The starting design is a 116-residue nanobody modelled against glucosamine-6-phosphate isomerase.

Starting design: EVQLVESGGGLVQPGRSLTLSCAASGFTVSDYYMGWYRQAPGKQRELVAAIFDSFTLYADSVKGRFTISRDNAKNSIYLQMNSLRPEDTALYYCAAKKSGKNEIYWGQGTQVTVSS

Target: MAMNFKIFDSKGIAAKFAADLVRKQMNNNPTSIIAFAMNDEQDFFYRALQEDVAKNPVDASQIHIFDYDNNESSFKQIGVVKEQFHKADKNGNLKDDVKKVKTKENKGKLTMLVSTFNPDGSIGYREIDADDDKGLLTAREVIVLVTGPEKAKAVNRLYETSETQTNFEAANLKAHRMVTVILDHDAAQGLPADIREYYRSLFS

Structure prediction before any mutation:
């Protein structure tokens, strides 16, 4: 299945778009269980999320957050209380941890993963071991925010790779049926020019 | 056939308001990036405001004065322009682009003139 790229003019705009997708998810599915592993994208992303929720408030009372970024304060600002916030362990199993917050409404299922991939191809904070099922790609929907020129080579490898590879974890995203890759101008330089024009937004 | 038709332009005094409309046919506006651009004489065309789903963006020069909106039932977008200034004088264009297609569709433009 072809990757769904969305290309924006700047890191700031790309982060705002990613944050708005998350705000909409919280608004449209108020029982969402969402995992966050933004790594080097977190400063722009969480600032954008706080701003967007401030302008467009959501009822976060039934949301559960699994956070690899250790950014509890950002979620408290948007109305997530301590009982709904869960510090995620990169060495743990997210699928098992998500089941522990099961309710009738959320069914113990990971709704959305919000992350990035790194220049080496790893997703968020993960390391790929052949025997390790970390549960991140069990999410119904995956949003990855990938910005900056240091990411362009990894974006090129993702585009050119035809199948999953353990030494380039981001290639596993190609097996997932609902992935959106959000790029800024600089990261998108890893894509061929015709592909960049094909996915370019009017937000430039 | 894709068509974008702008309306609502005119001559207005500084400080007044106008609402521009763009009626789309041949596609569904909710599936597209939609935007308002303007071009003043001797200047390059510039983005004024854009909308996709719930996400909006404004040029710094119009932020706080202009509001883009979309009405899916009428298959249209609007630009509410408040506190108009002479420097807002331009030909205003509606534009549409779908992610995953190369074509950008443009309307014919509607003139906005802000003068005493």

Numbering runs sequentially along each chain, not by an antibody scheme. The binder's CDR2 loop lies against a target helix spanning I13 to K24, while CDR3 meets the target's E197 and Y198. All three binder loops gather around L202 and F203 in the target's tail.

Every structure and outcome here is computed rather than measured. Each mutant is compared with the parent, meaning the best design so far.

Would you say the L57M, G100V mutant is a gain or a loss for binding?

Prediction: Seemingly a large loss. In the parent, binder L57 rests against target F203, and binder G100 hydrogen-bonds through its backbone to target Y198. Valine may restrict a backbone shape that glycine allows, but the mutant cannot be placed reliably, and neither change is tested alone.

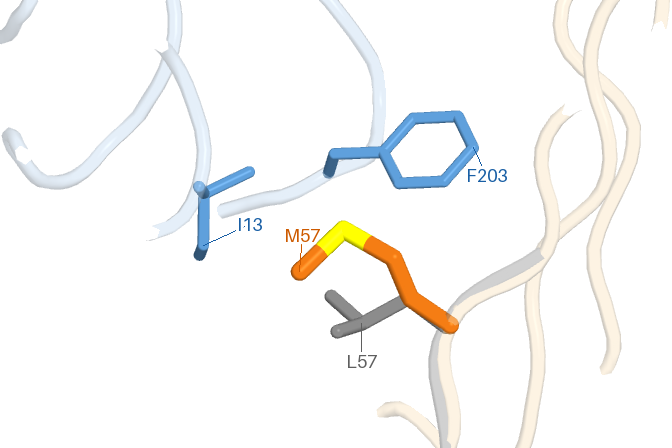
L57M is overlaid on the parent's pose near target I13 and F203, with the old side chain gray, the new one orange and target residues blue. Each close-up shows one of several predicted models, with close polar atoms joined by dashes; the text counts only contacts that most of the models share.

What's the binding outcome of N102P?

Prediction: A large reduction. In the parent's CDR3, N102 lies against target Y198. Proline removes an amide side chain and constrains the backbone, but with no trustworthy pose for the mutant, the contacts do not explain why it fares badly in this parent.

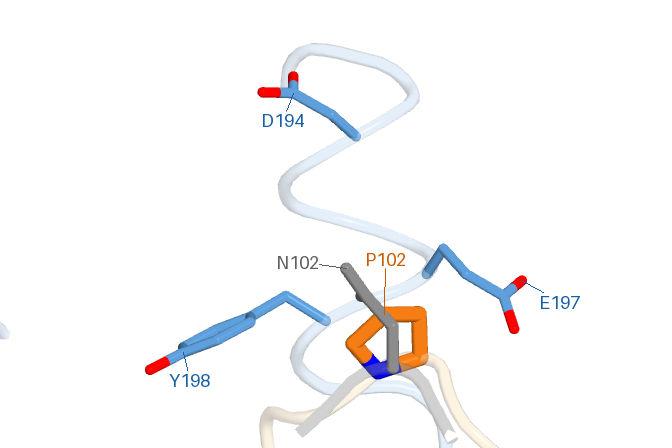
N102P is overlaid on the parent's pose beside target D194, E197 and Y198.

Any binding benefit from S54D?

Prediction: None. It's expected to be a serious liability. Binder S54, in CDR2, hydrogen-bonds to target D20 and R23. Aspartate might suit the arginine, but it loses the hydroxyl donor and brings a negative charge close to D20, a plausible reason for the loss.

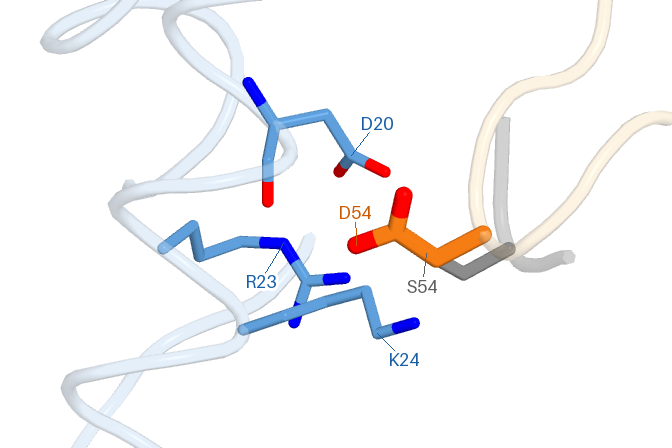
S54D is laid onto the parent's pose beside target D20, R23 and K24.

Would M34G with F52Y hurt how this binder sticks to the target?

Prediction: Yes, it's predicted to hurt badly. Binder M34, in CDR1, only grazes target L202, while binder F52 nestles against target F17 and F203. A hydroxyl may fit poorly among those rings, and glycine may loosen the binder's fold. The two effects cannot be separated.

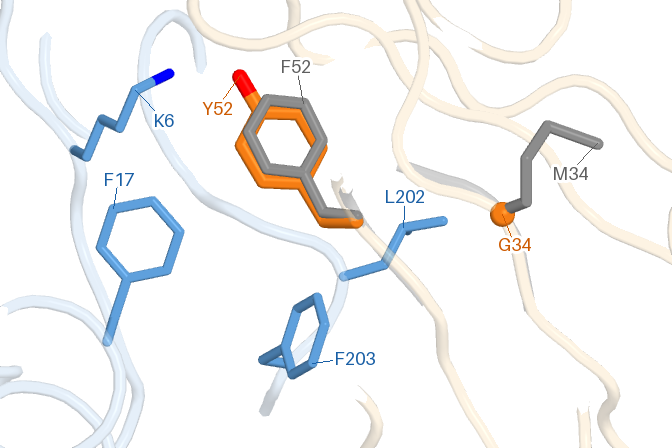
F52Y and M34G are overlaid on the parent's pose near target K6, F17, L202 and F203.

How does A96L with G100W change affinity for the target?

Prediction: Probably lowers it sharply. In the binder's CDR3, A96 has marginal contact with target L202, and G100 bonds to target Y198. Both changes add bulk, which could keep the two backbones apart, although the mutant's placement is uncertain.

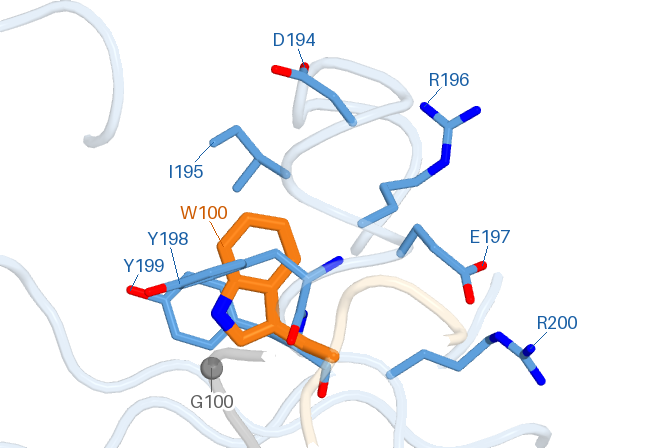
G100W is laid onto the parent's pose beside target residues D194 through R200.

Does D53S with F55L improve binding to the target?

Prediction: No, it makes modelled binding worse. Binder D53 forms a salt bridge with target K24, and binder F55 spreads across target I13, K16, F17, D20 and F203. Serine gives up the charge and leucine the broad ring. Either could matter, and the new contacts are unreliable.

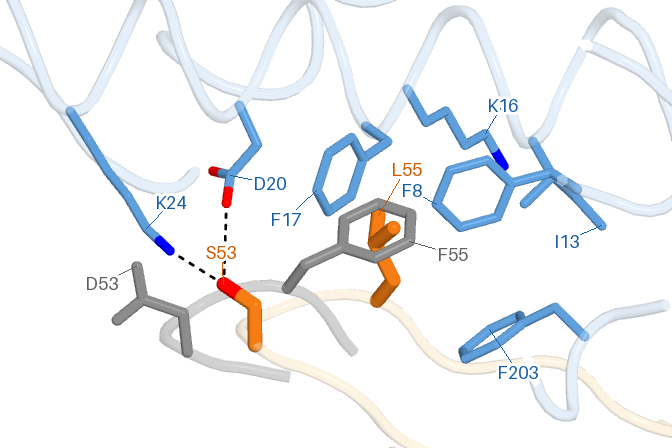
F55L and D53S appear with target I13, K16, F17, D20, K24 and F203.

Is G100V with K101A a gain or a loss for binding?

Prediction: Seemingly a heavy loss. Binder K101 only brushes target Y198, whereas G100 hydrogen-bonds to it. That makes the glycine change the likelier cause, though losing the lysine may contribute.

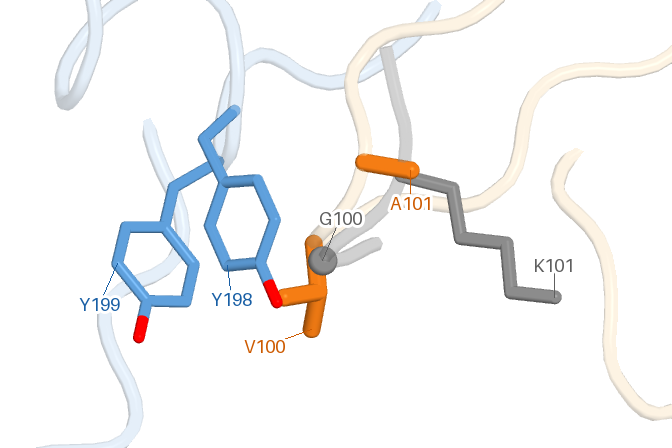
G100V and K101A are overlaid on the parent's pose beside target Y198 and Y199.

What happens to binding with M34V and G100D?

Prediction: A steep reduction. Binder M34 scarcely reaches target L202, and the G100 link to target Y198 is again at stake. Mutants with valine, tryptophan or aspartate at 100 all fare poorly, suggesting a need for glycine, though each carries a second change. The starting design remains the parent.

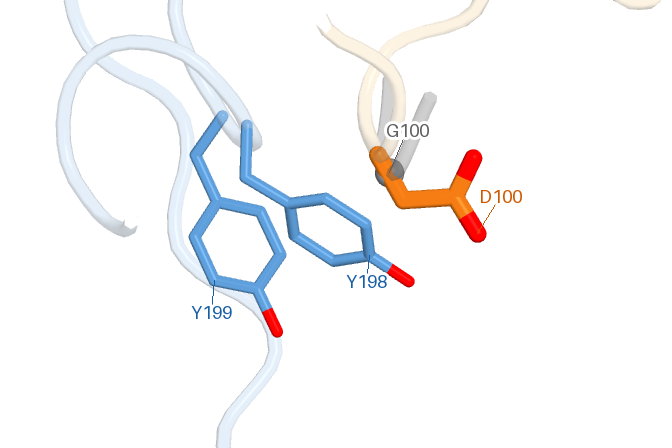
G100D is laid onto the parent's pose beside target Y198 and Y199.

Any binding benefit from L57E with S99H?

Prediction: Yes, a predicted benefit. Binder E57 keeps leucine's contact with target F203 and adds a salt bridge to target K16. In CDR3, S99 only skims the target, whereas the longer H99 hydrogen-bonds to target N4 and the F5 backbone and leans on K6 and Y199.

Either change could account for the gain. It comes even though binder K63 now sits near the like-charged target K16, and binder D53 loses its packing with target K24 while keeping the salt bridge. This mutant becomes the parent.

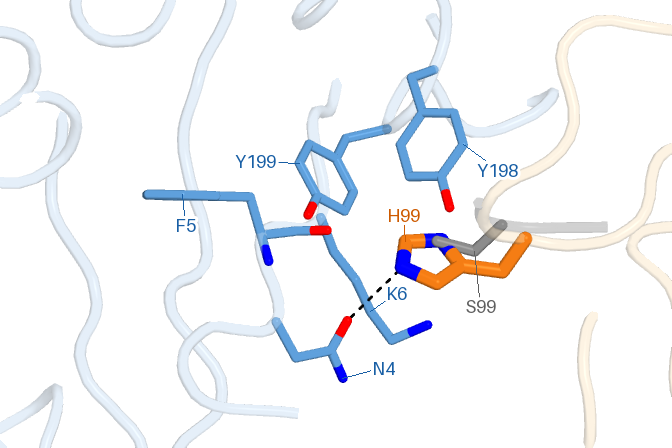
S99H appears with target N4, F5, K6, Y198 and Y199.

Would G35T with F52Y hurt the binder's hold on the target?

Prediction: Yes, it's predicted to hurt greatly. Binder G35, in CDR1, sits just within reach of target L202, where threonine may be too bulky. F52Y again brings a hydroxyl toward target F17 and F203. Both mutants carrying it do badly, but neither isolates it.

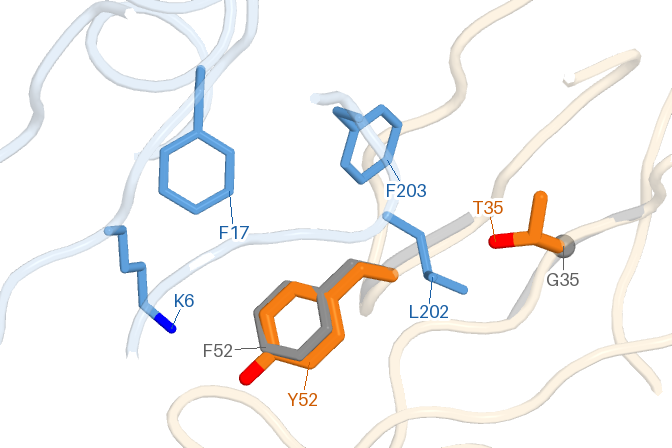
F52Y and G35T are overlaid on the parent's pose near target K6, F17, L202 and F203.

How does A95I with H99M change affinity?

Prediction: Probably lowers it a great deal. Methionine's side chain cannot reproduce the hydrogen bonds from binder H99 to target N4 and F5. Binder A95 hardly meets target L202, but isoleucine could crowd the base of CDR3. No dependable pose settles which matters more.

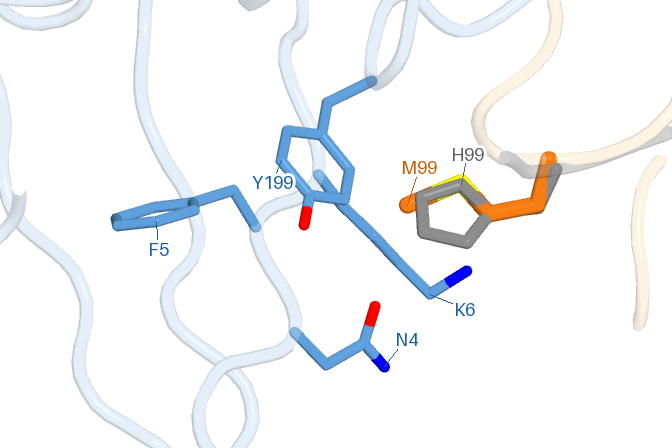
H99M is laid onto the parent's pose beside target N4, F5, K6 and Y199.

Does Y33V with D53T improve binding?

Prediction: No, it makes expected binding far worse. In this parent's CDR1, Y33 hydrogen-bonds to target K6 and covers target S201, L202 and F203. Valine lacks both its reach and its hydroxyl, while threonine cannot keep binder D53's salt bridge to target K24. Both losses may contribute.

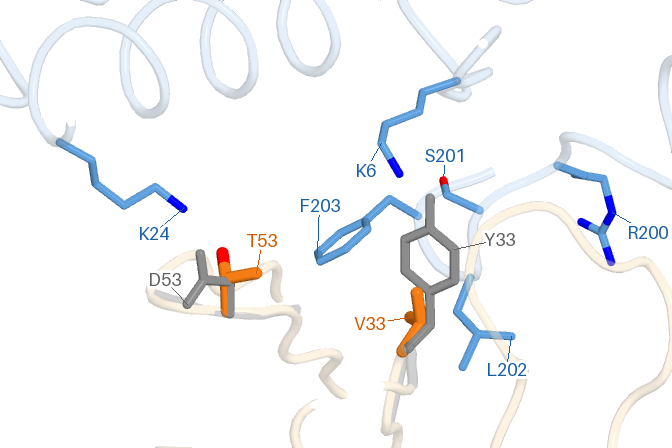
Y33V and D53T are overlaid on the parent's pose near target K6, K24 and R200 through F203.

In your view, is H99P a gain or a loss for binding?

Prediction: Seemingly a loss. Binder P99 keeps only a faint contact with target K6, giving up the hydrogen bonds to target N4 and F5 and the packing with Y199. Binder I104 settles against target L202, apparently too little to compensate.

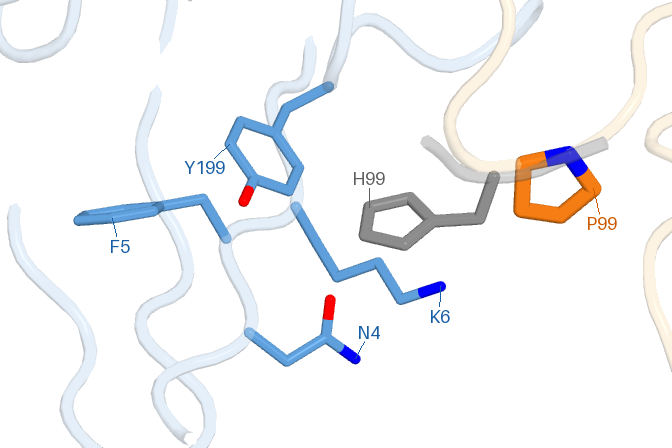
H99P appears with target N4, F5, K6 and Y199.

What's the binding outcome of H99N with N102V?

Prediction: An improvement. Binder N99 preserves the hydrogen bonds to target N4 and F5 and still lies against Y199, though no longer K6. Binder V102 keeps contact with target E197 and trades a hydrogen bond to the Y198 backbone for packing against that residue, which may suit a nonpolar side chain.

Elsewhere, binder Y37 gains a hydrogen bond to the target's L202 backbone, and binder D53 and K97 fit against target K24 and R200, respectively. Binder G100 loses a hydrogen bond to target Y198 but keeps the one between backbones. Neither change can be credited alone, and both carry forward.

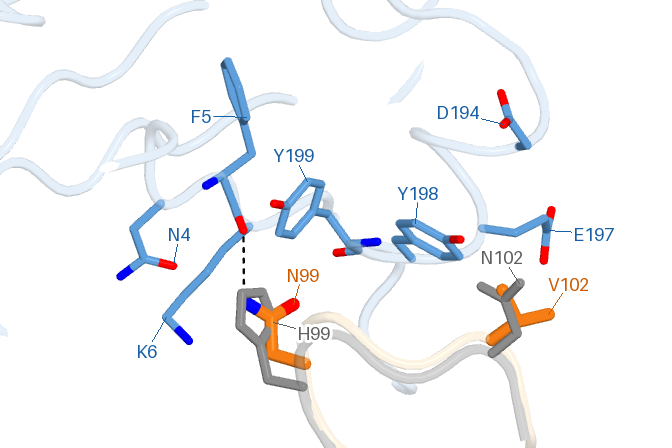
H99N and N102V appear with target N4, F5, K6, E197, Y198 and Y199.

Any binding benefit from V102P?

Prediction: Yes, a predicted benefit, and this mutant becomes the parent. Binder P102 meets target E197 and Y198 as valine does, and binder Y37 loses its bond to target L202, so the contacts do not explain the gain. Proline may steady a loop shape available in this parent. The poorly performing N102P mutant differs from this one only at 57 and 99, so proline's value appears to depend on one or both.

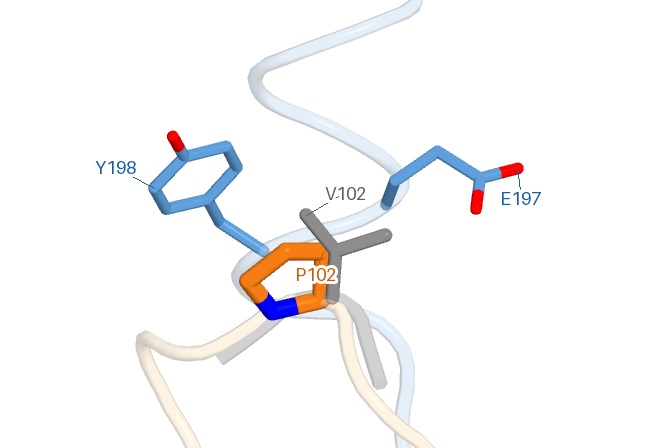
V102P appears with target E197 and Y198.

Would F55D with K97W hurt how this binder sticks?

Prediction: Yes, it's predicted to hurt severely. F55D replaces the binder's ring against the target helix with a negative charge near target D20. Binder K97 hydrogen-bonds to the backbone of target E197, Y198 and R200, an arrangement tryptophan is unlikely to match. Either change could be responsible.

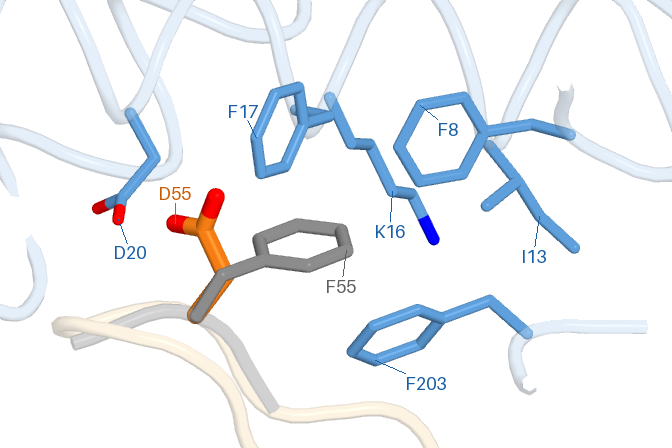
F55D is laid onto the parent's pose near target I13, K16, F17, D20 and F203.

The best design overall carries L57E, S99N and N102P relative to the start. Its interface is confidently modelled, and its predicted binding is far better.

Final design: EVQLVESGGGLVQPGRSLTLSCAASGFTVSDYYMGWYRQAPGKQRELVAAIFDSFTEYADSVKGRFTISRDNAKNSIYLQMNSLRPEDTALYYCAAKKNGKPEIYWGQGTQVTVSS

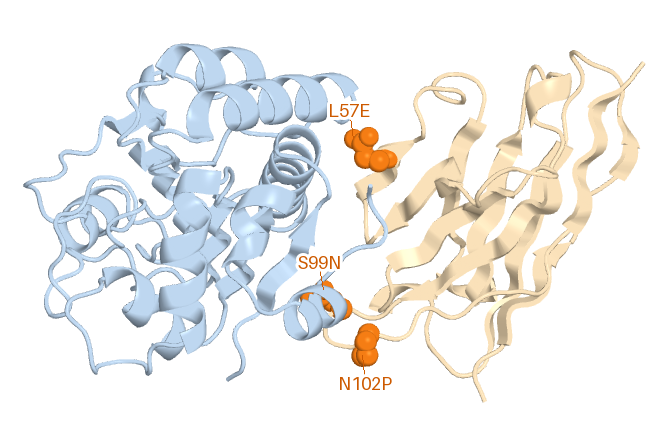
The final complex shows the target in pale blue and the binder in pale orange, with side chains that differ from the start as orange spheres.

What does this target want from a binder?

The predictions favor aromatic side chains at binder 33, 52 and 55, together covering target F17, L202 and F203. Around them, they favor polar partners for the target helix: acidic D53 and E57 facing target K24 and K16, and a neutral hydroxyl at 54 for target D20 and R23.

In CDR3, they favor K97 and G100 bonding to the target's backbone around Y198, and asparagine or histidine at 99 to reach target N4 and F5. Proline at binder 102 is favored alongside E57 and N99, but not in the starting sequence.

They disfavor aspartate at 54 and proline at 99. On the weaker evidence of paired changes, they also argue against replacing G100 or K97, removing the charge at 53 or the rings at 33 and 55, and adding a hydroxyl to F52.